Engineering a Nanobody Against a Sphingomonas YozE Family Protein

The target was a YozE family protein, or possibly one domain of it, from an unclassified Sphingomonas. The site was a largely helical surface on which acidic side chains lay among neutral polar groups and a few hydrophobic ones.

Target sequence: MTMFSATDDRYLKTEQPFGRWLIGQVAREDAIGALARSAKADSKFPKDGDFEAISRRLNDLQAEGEMHVALEDAEGAWLSS

Starting nanobody: QVKLQESGGGLVQPGESLTLSCAVSVRDFEILFFGWYRQAPGKQREMVASITRIGYPLYLDSVKGRFTVSRDNTKNTVKLQMNSLKPEDTAIYYCNAIGRVRGELYNYWGQGTQVTVSS

Modelled complex:
């Protein structure tokens, strides 16, 4: 994605909370996709949450380190989108 | 070759403190996620503290306010300060490092250090 314009839905993506963006990543075939599918299935997932809120939720679920690394990768992807 | 080496375990009385240290001898320390895990006999392994590459820490509820995790990117060490120790904290403590480098996931474990809190 190179530029934002008034007619481009990419502007709306930059205003999405990280949690909302993440649960939209369910079609990905990587670790971010696996995390997204788990998040979408979690009725207590903080959909309007930032990285820290989601990290706390993963911690409450006793997620292992791989899930936390996937979350760090997801934040990077979200910020670059 | 040892990639993670824990130290600082030992036998202490309830209420005392210990500092665990994890010496990390892998490339790209600064991009790794670190976790401190513990396992007591007959129990499942649990993550008691973790710290992101940018230094954001998380804790198991039963250790919040007593344990503090930290990382030093200059010395390539991760530490777990354990205060107000209880007999329930008795376990082997393991340092774990996970990171993705050029698309490949690396997952390292130390051999563990025993912490015993007598009753």
């Amino acid at each position: 994605m190179t530029m934002f314009s008034a007619t481009d839905d990419r502007y709306l993506k930059t205003e999405q909370p990280f949690g909302r963006w993440l649960i939209g990543q369910v079609a990905r075939e990587d670790a971010i996709g696996a995390l997204a599918r788990s998040a979408k299935a979690d009725s207590k997932f903080p959909k309007d949450g930032d990285f820290e809120a989601i990290s706390r939720r993963l911690n409450d679920l006793q997620a292992e380190g791989e899930m936390h690394v996937a979350l760090e990768d997801a934040e990077g992807a979200w910020l670059s989108s | 070759q040892v990639k993670l080496q824990e130290s600082g375990g030992g036998l202490v009385q309830p209420g005392e403190s210990l500092t665990l240290s994890c010496a990390v001898s892998v490339r790209d320390f600064e991009i790794l996620f670190f976790g401190w895990y513990r396992q007591a006999p007959g129990k499942q392994r649990e993550m008691v503290a973790s710290i992101t590459r940018i230094g954001y820490p998380l804790y198991l509820d039963s250790v919040k306010g007593r344990f503090t995790v930290s990382r030093d990117n200059t010395k390539n060490t991760v530490k777990l300060q354990m205060n107000s120790l209880k007999p329930e904290d008795t376990a082997i403590y393991y340092c774990n490092a996970i990171g993705r480098v050029r698309g490949e996931l690396y997952n390292y474990w130390g051999q563990g250090t025993q912490v015993t809190v007598s009753s």

All structures and outcomes here were computed rather than measured, and real binding may differ. Residues are numbered sequentially along each chain, not by an antibody scheme.

In the starting model, the binder's CDR2 lay against target Phe51, Glu52, Ser55, Arg56, Asn59 and Glu72, while CDR1 and CDR3 met residues from Gly65 to Asp73. Each round mutated the parent sequence, meaning the best design so far, and was judged against it. Mutations were carried forward only where stated.

Round 1. Changing binder Thr52 to Asn, Leu58 to Gln and Arg100 to Asp was predicted to impair binding severely. Thr52 had rested against target Phe51 and Glu72, Leu58 against Ser55, Arg56 and Asn59, and Arg100 had formed a salt bridge with Asp73. The variant could not be placed reliably. Repulsion between the new aspartate and Asp73 was a plausible cause, though not an isolated one.

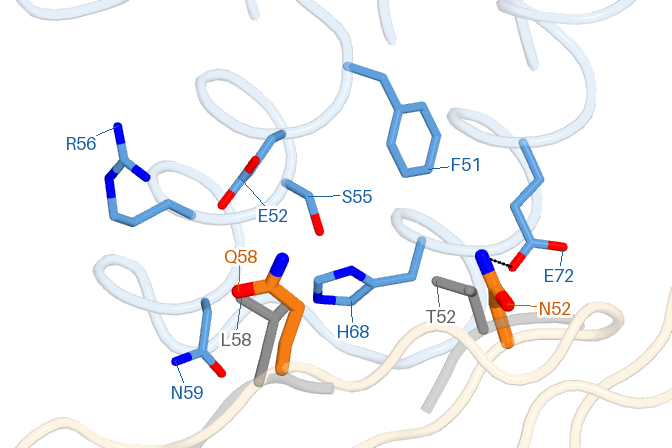
Binder Leu58 to Gln and Thr52 to Asn, with old side chains in gray, new ones in orange and target residues, including Phe51, Ser55, Asn59 and Glu72, in blue. Throughout, dashed lines are the polar contacts of just the one model drawn; the text follows the consensus of the predictions, so the two can differ.

Round 2. With Thr52 to Leu, Tyr56 to Phe and Val101 to Ile, the modelled interface deteriorated. Phe56 still lay against target Glu52 and Ser55 but, lacking a hydroxyl, lost tyrosine's hydrogen bond to target Arg56. Leu52 kept threonine's partners, position 101 stayed without a lasting contact, and binder Tyr37 gained a hydrogen bond to target Glu64. No one mutation could be blamed.

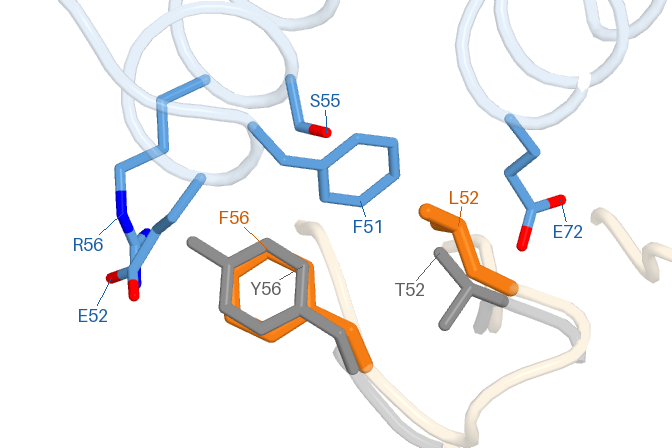
Binder Tyr56 to Phe and Thr52 to Leu, with target Phe51, Glu52, Ser55, Arg56 and Glu72.

Round 3. The combination of Tyr56 to Gln, Ile98 to Tyr and Arg100 to Ile was predicted to be very harmful. No dependable binding arrangement emerged. In CDR3, Ile98 had covered target Gly65, Glu66 and Val69, where a tyrosine ring may have been too bulky, and an uncharged residue at 100 could not pair with target Asp73.

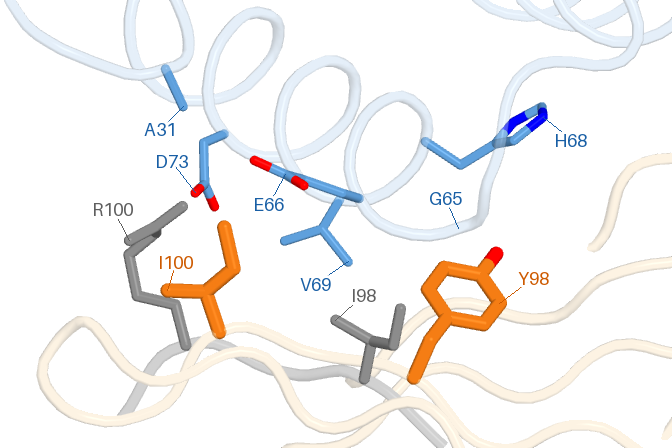
Binder Ile98 to Tyr and Arg100 to Ile, with target Gly65, Glu66, Val69 and Asp73.

Round 4. Mutating Asn107 to Ser in CDR3 was predicted to impair binding. Asparagine had made no persistent contact, and serine only grazed target Glu66. Target Phe51 exchanged binder Thr52 for Tyr56 as its partner, and binder Leu105 reached target Val69. These small rearrangements did not clearly explain the result.

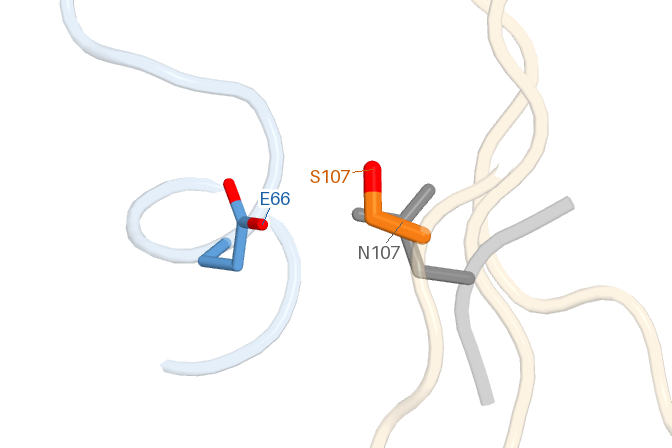
Binder Asn107 to Ser, with target Glu66.

Round 5. After the single mutation Ile98 to Lys, the modelled interface deteriorated sharply. The packing on target Gly65, Glu66 and Val69 gave way to an uncertain placement. Although a positive charge might seem suited to an acidic target, this glycine and valine patch probably favored a nonpolar partner, since burying a charge is costly.

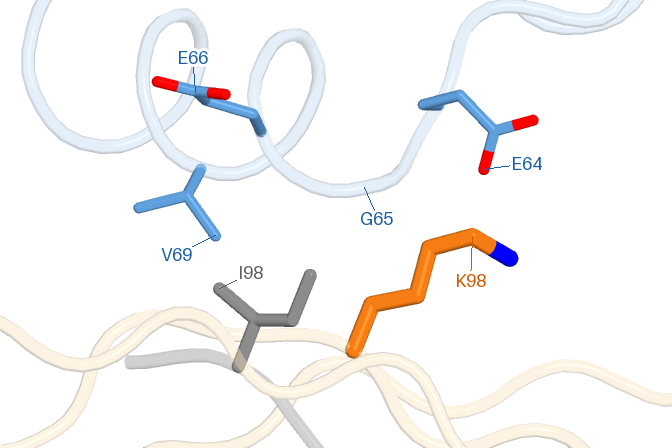
Binder Ile98 to Lys, with target Glu64, Gly65, Glu66 and Val69.

Round 6. Tyr56 to His in CDR2 was predicted to impair binding greatly. The smaller ring retained target Glu52 but lost Ser55 and the hydrogen bond to Arg56. Binder Leu58 also lost contact with target Arg56, suggesting that this stretch of the loop sat less snugly.

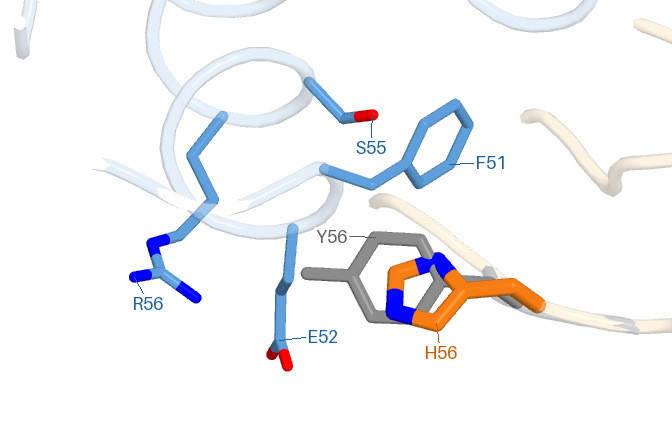
Binder Tyr56 to His, with target Phe51, Glu52, Ser55 and Arg56.

Round 7. Together, Phe33 to Gln, Tyr56 to Leu and Arg100 to Pro were predicted to be highly harmful. The model found no convincing complex. The Phe33 ring of CDR1 had spanned target Gly65, His68 and Val69, but its removal coincided with loss of the Tyr56 ring and the Arg100 charge, so the costs could not be separated.

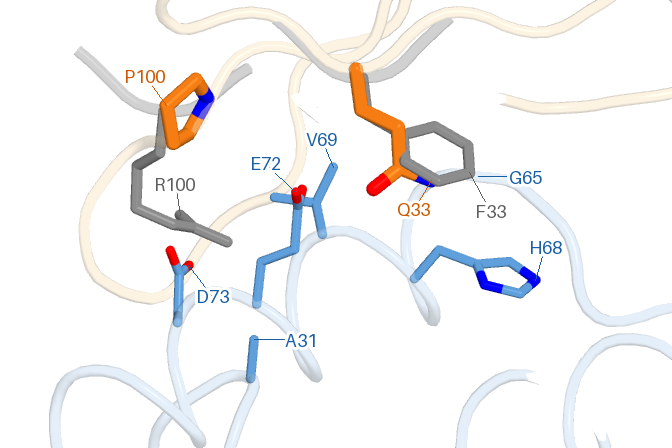
Binder Phe33 to Gln and Arg100 to Pro, overlaid on the parent pose, with target Gly65, His68, Val69 and Asp73.

Round 8. Leu58 to Tyr, Tyr59 to Ile and Leu105 to Phe made the modelled interface deteriorate markedly. The nanobody's position became uncertain. Tyr59 had bonded to target Asn59 through a backbone hydrogen bond, and Leu105 had touched target Glu66. Replacing two leucines with aromatic rings may have crowded the interface.

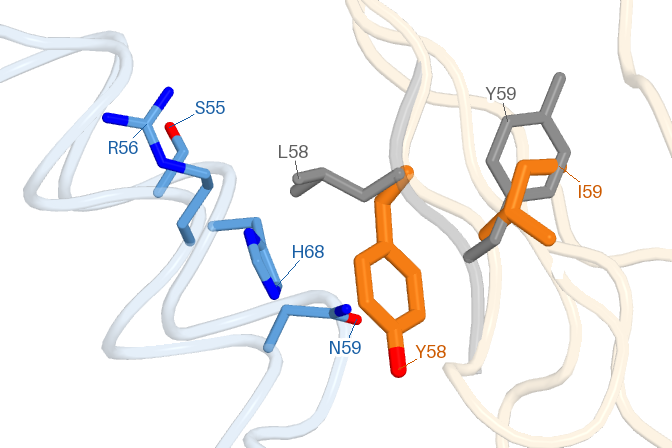
Binder Leu58 to Tyr and Tyr59 to Ile, overlaid on the parent pose, with target Ser55, Arg56, Asn59 and His68.

Round 9. Introducing Leu58 to Met, Ile98 to Tyr and Arg100 to Glu was predicted to impair binding severely. No new contacts could be trusted. Both aliphatic packing residues had changed shape, and an acid had replaced the partner of target Asp73. Any of these could have contributed.

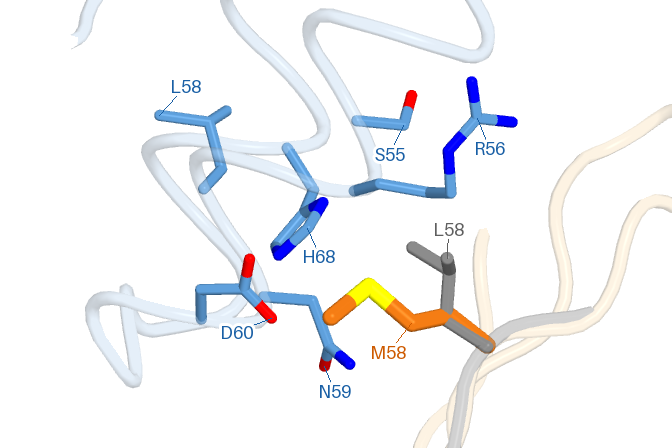
Binder Leu58 to Met, overlaid on the parent pose, with target Ser55, Arg56 and Asn59.

Round 10. Phe33 to Tyr, Arg53 to Tyr and Leu58 to Lys were jointly predicted to be very harmful. The complex was poorly defined. Arg53 had met target Glu72 through packing and a backbone hydrogen bond. Disturbing that contact, or bringing lysine near the positive target Arg56, may have been unfavorable.

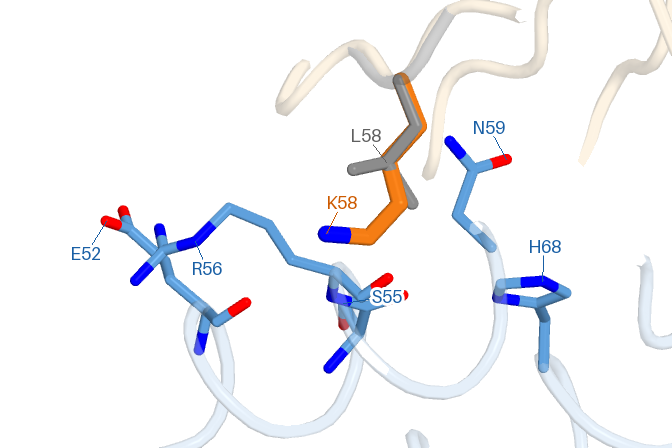
Binder Leu58 to Lys, overlaid on the parent pose, with target Glu52, Ser55, Arg56 and Asn59.

Round 11. With Thr52 to Tyr, Arg53 to His and Leu58 to Trp, the modelled interface deteriorated greatly. Tyr52 added contacts with target Ser55 and His68, hydrogen bonding to the latter, but His53 scarcely reached Glu72 and Trp58 left Ser55. The nanobody shifted: despite some gains elsewhere, its Phe33 lost target Val69, and its Tyr56 lost Ser55 and Arg56. The larger rings apparently made contacts at their neighbors' expense.

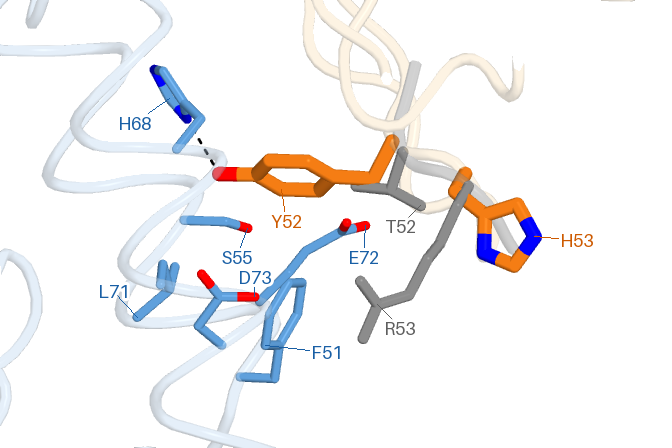
Binder Thr52 to Tyr and Arg53 to His, with target Phe51, Ser55, His68 and Glu72.

Round 12. On its own, Leu58 to Val was predicted to impair binding severely. Leucine had lain across target Ser55, Arg56 and Asn59, whereas the variant had no reliable placement. Valine is shorter and branches next to the backbone, so reach and shape probably mattered more here than hydrophobicity.

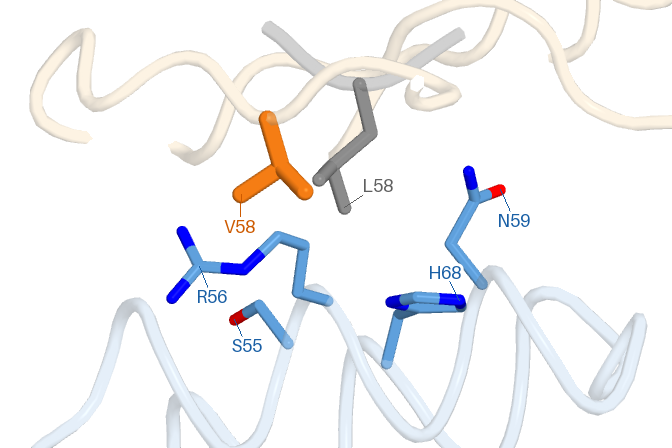
Binder Leu58 to Val, with target Ser55, Arg56, Asn59 and His68.

Round 13. The set Thr52 to Leu, Tyr56 to Ile and Leu58 to Asn was predicted to be harmful. Leu52 kept target Phe51 and Glu72, while Ile56 touched Phe51 and Glu52 but gave up Ser55 and Arg56. Asn58 hydrogen bonded to target Ser55 and stayed against Asn59. The net result did not reveal each mutation's share.

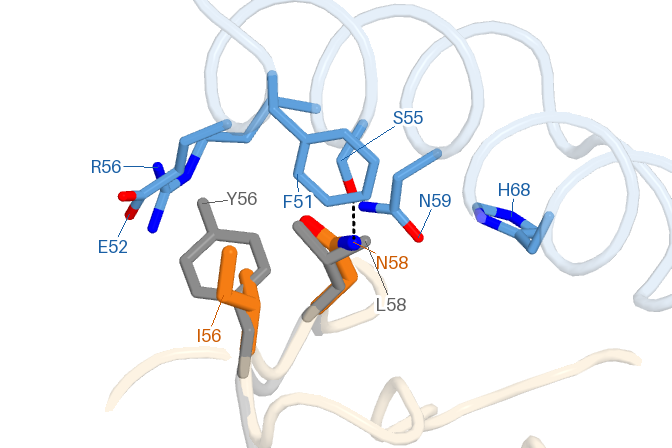
Binder Leu58 to Asn and Tyr56 to Ile, with target Phe51, Glu52, Ser55, Arg56 and Asn59.

Round 14. On its own, Leu58 to Asn was predicted to improve binding. Asparagine replaced leucine's packing on target Ser55 with a hydrogen bond and kept Asn59, although binder positions 56 and 58 both lost target Arg56. A small amide probably matched this polar patch better, and the setback in round 13 now pointed to the accompanying mutations. Asn58 entered the parent sequence.

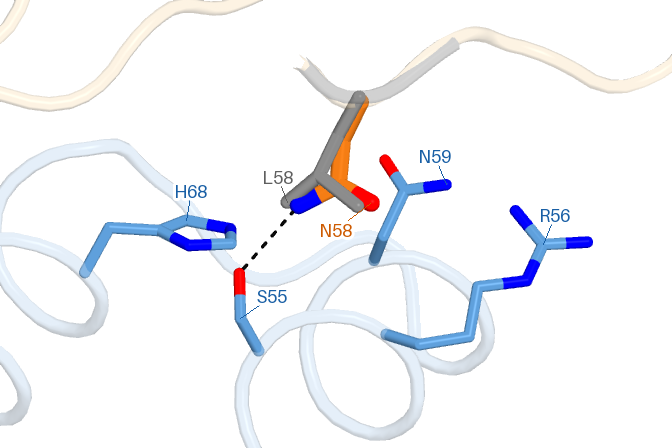
Binder Leu58 to Asn, with target Ser55, Arg56, Asn59 and His68.

Round 15. Tyr56 to His, now alongside Asn58, was predicted to be very harmful. Tyrosine had still rested on target Glu52 and Ser55, and without it no credible complex formed in the model. The bond to target Arg56 was already absent, so the cost more likely lay in ring packing.

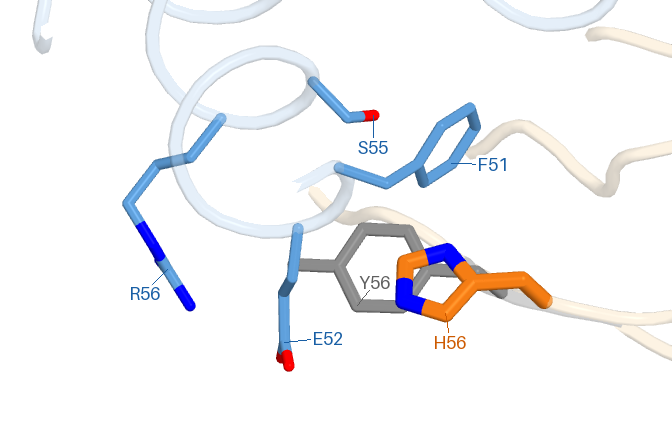
Binder Tyr56 to His, with target Phe51, Glu52, Ser55 and Arg56.

Round 16. Following Thr52 to Leu alone, the modelled interface deteriorated. Leucine touched target Phe51 and Glu72 just as threonine had, and binder Ile54 gained contact with Phe51. The contacts offered no clear reason for the decline.

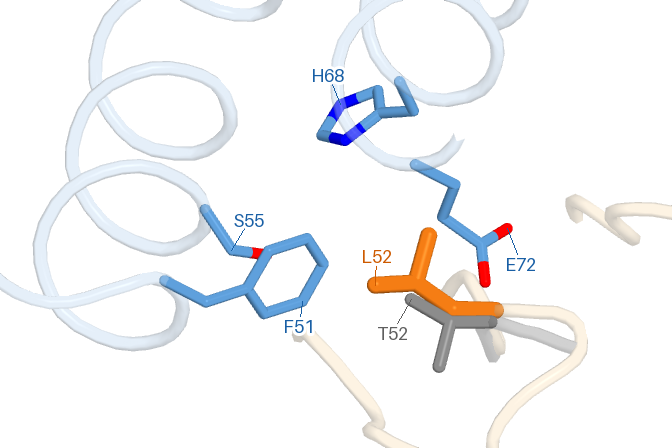
Binder Thr52 to Leu, with target Phe51, Ser55, His68 and Glu72.

Round 17. Combining Phe33 to Pro, Tyr56 to Lys and Tyr59 to Ser was predicted to impair binding greatly. The model could not settle on a placement. Three aromatic side chains disappeared at once, and lost packing over target His68 and Val69, or Glu52 and Ser55, may have been responsible.

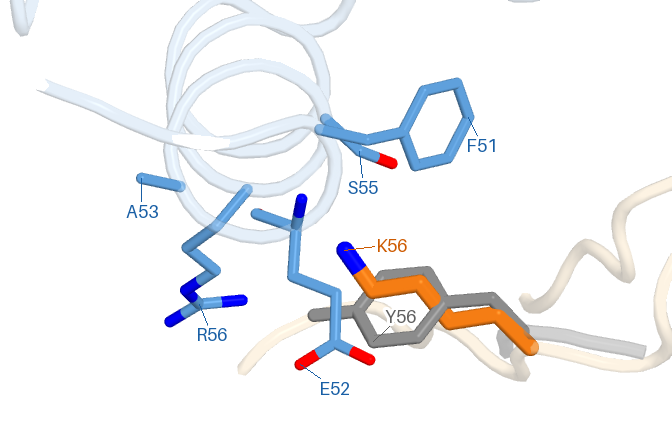
Binder Tyr56 to Lys, overlaid on the parent pose, with target Phe51, Glu52, Ser55 and Arg56.

Round 18. Arg53 to Gln was predicted to be highly harmful. In this parent sequence, Arg53 formed salt bridges with target Glu72 and Asp73 in addition to its original contacts. Neutral glutamine made only a hydrogen bond to Glu72. The nanobody moved, separating its Phe33, Thr52 and Tyr56 from target Val69, Glu72 and Ser55, respectively. The charge had probably helped to anchor that arrangement.

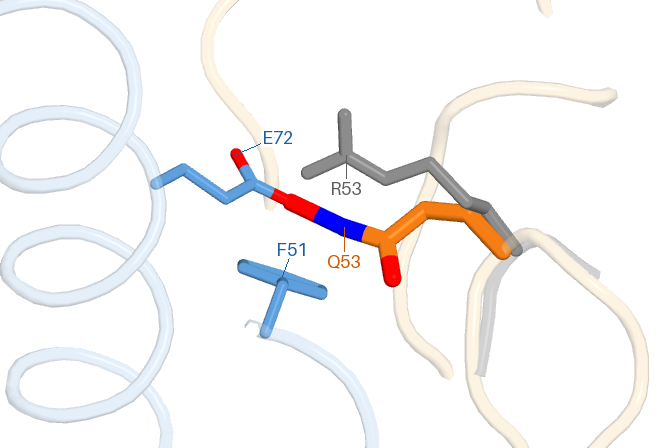
Binder Arg53 to Gln, with the parent overlaid on the variant's pose, beside target Phe51 and Glu72.

Round 19. With Leu32 to Pro, Thr52 to Leu and Tyr56 to His, the modelled interface improved. Pro32 touched target Val69, whereas Leu32 had lacked a stable partner. Leu52 added target His68 to Phe51 and Glu72. His56 lay against target Phe51, Glu52 and Ser55 and hydrogen bonded to the last two. Binder Arg53 released target Glu72, and binder Ile54 took over the packing and backbone hydrogen bond, while framework Met47 gained a backbone hydrogen bond to target Gln62. Leu52 and His56 had each been unfavorable alone, so the mutations appeared to cooperate. Proline may have reshaped CDR1 and let CDR2 settle differently, but it was never tested separately. All three were retained.

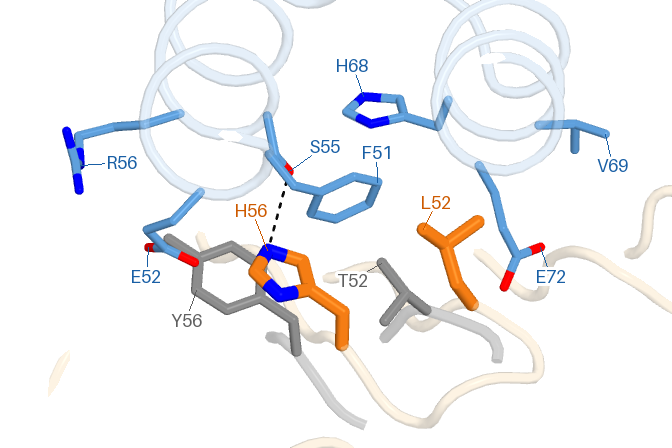
Binder Tyr56 to His and Thr52 to Leu, with target Phe51, Glu52, Ser55, His68 and Glu72.

The best design thus carried Leu32 to Pro, Thr52 to Leu, Tyr56 to His and Leu58 to Asn. Its interface was modelled with confidence, and it was predicted to bind far better than the starting nanobody.

Final sequence: QVKLQESGGGLVQPGESLTLSCAVSVRDFEIPFFGWYRQAPGKQREMVASILRIGHPNYLDSVKGRFTVSRDNTKNTVKLQMNSLKPEDTAIYYCNAIGRVRGELYNYWGQGTQVTVSS

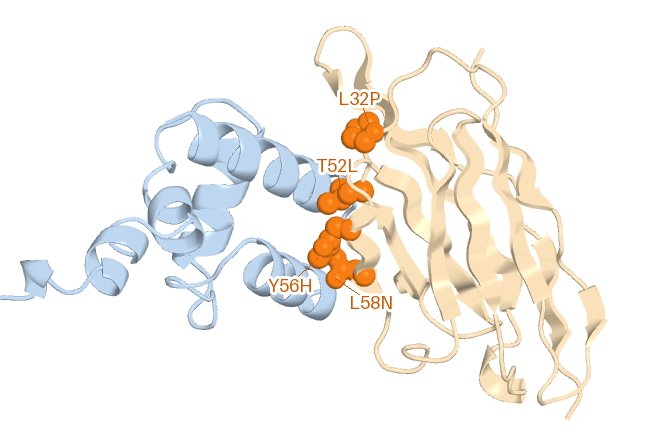
The whole final complex, with the target in pale blue, the binder in pale orange and side chains that differ from the start as orange spheres.

For this target, the predictions favored nonpolar cover over Gly65, Glu66, His68 and Val69, supplied by binder Pro32, Phe33, Ile98 and Leu105. Along target Glu52, Ser55 and Asn59 they favored compact hydrogen bonding side chains, namely binder Asn58 and His56, supported by a backbone bond at Tyr59. Binder Leu52 bridged target Phe51, His68 and Glu72, but it and His56 were favored only together and with Pro32; otherwise threonine and tyrosine fared better. The acidic target residues Asp73 and Glu66 were met by a positive Arg100 and the amide of Asn107.

The predictions argued against lysine at binder position 98, valine at 58, serine at 107, and neutralizing Arg53 while it held salt bridges. Large rings at 58 or 98 and replacements of Phe33 or Arg100 also appeared best avoided, although that evidence came only from combined mutations.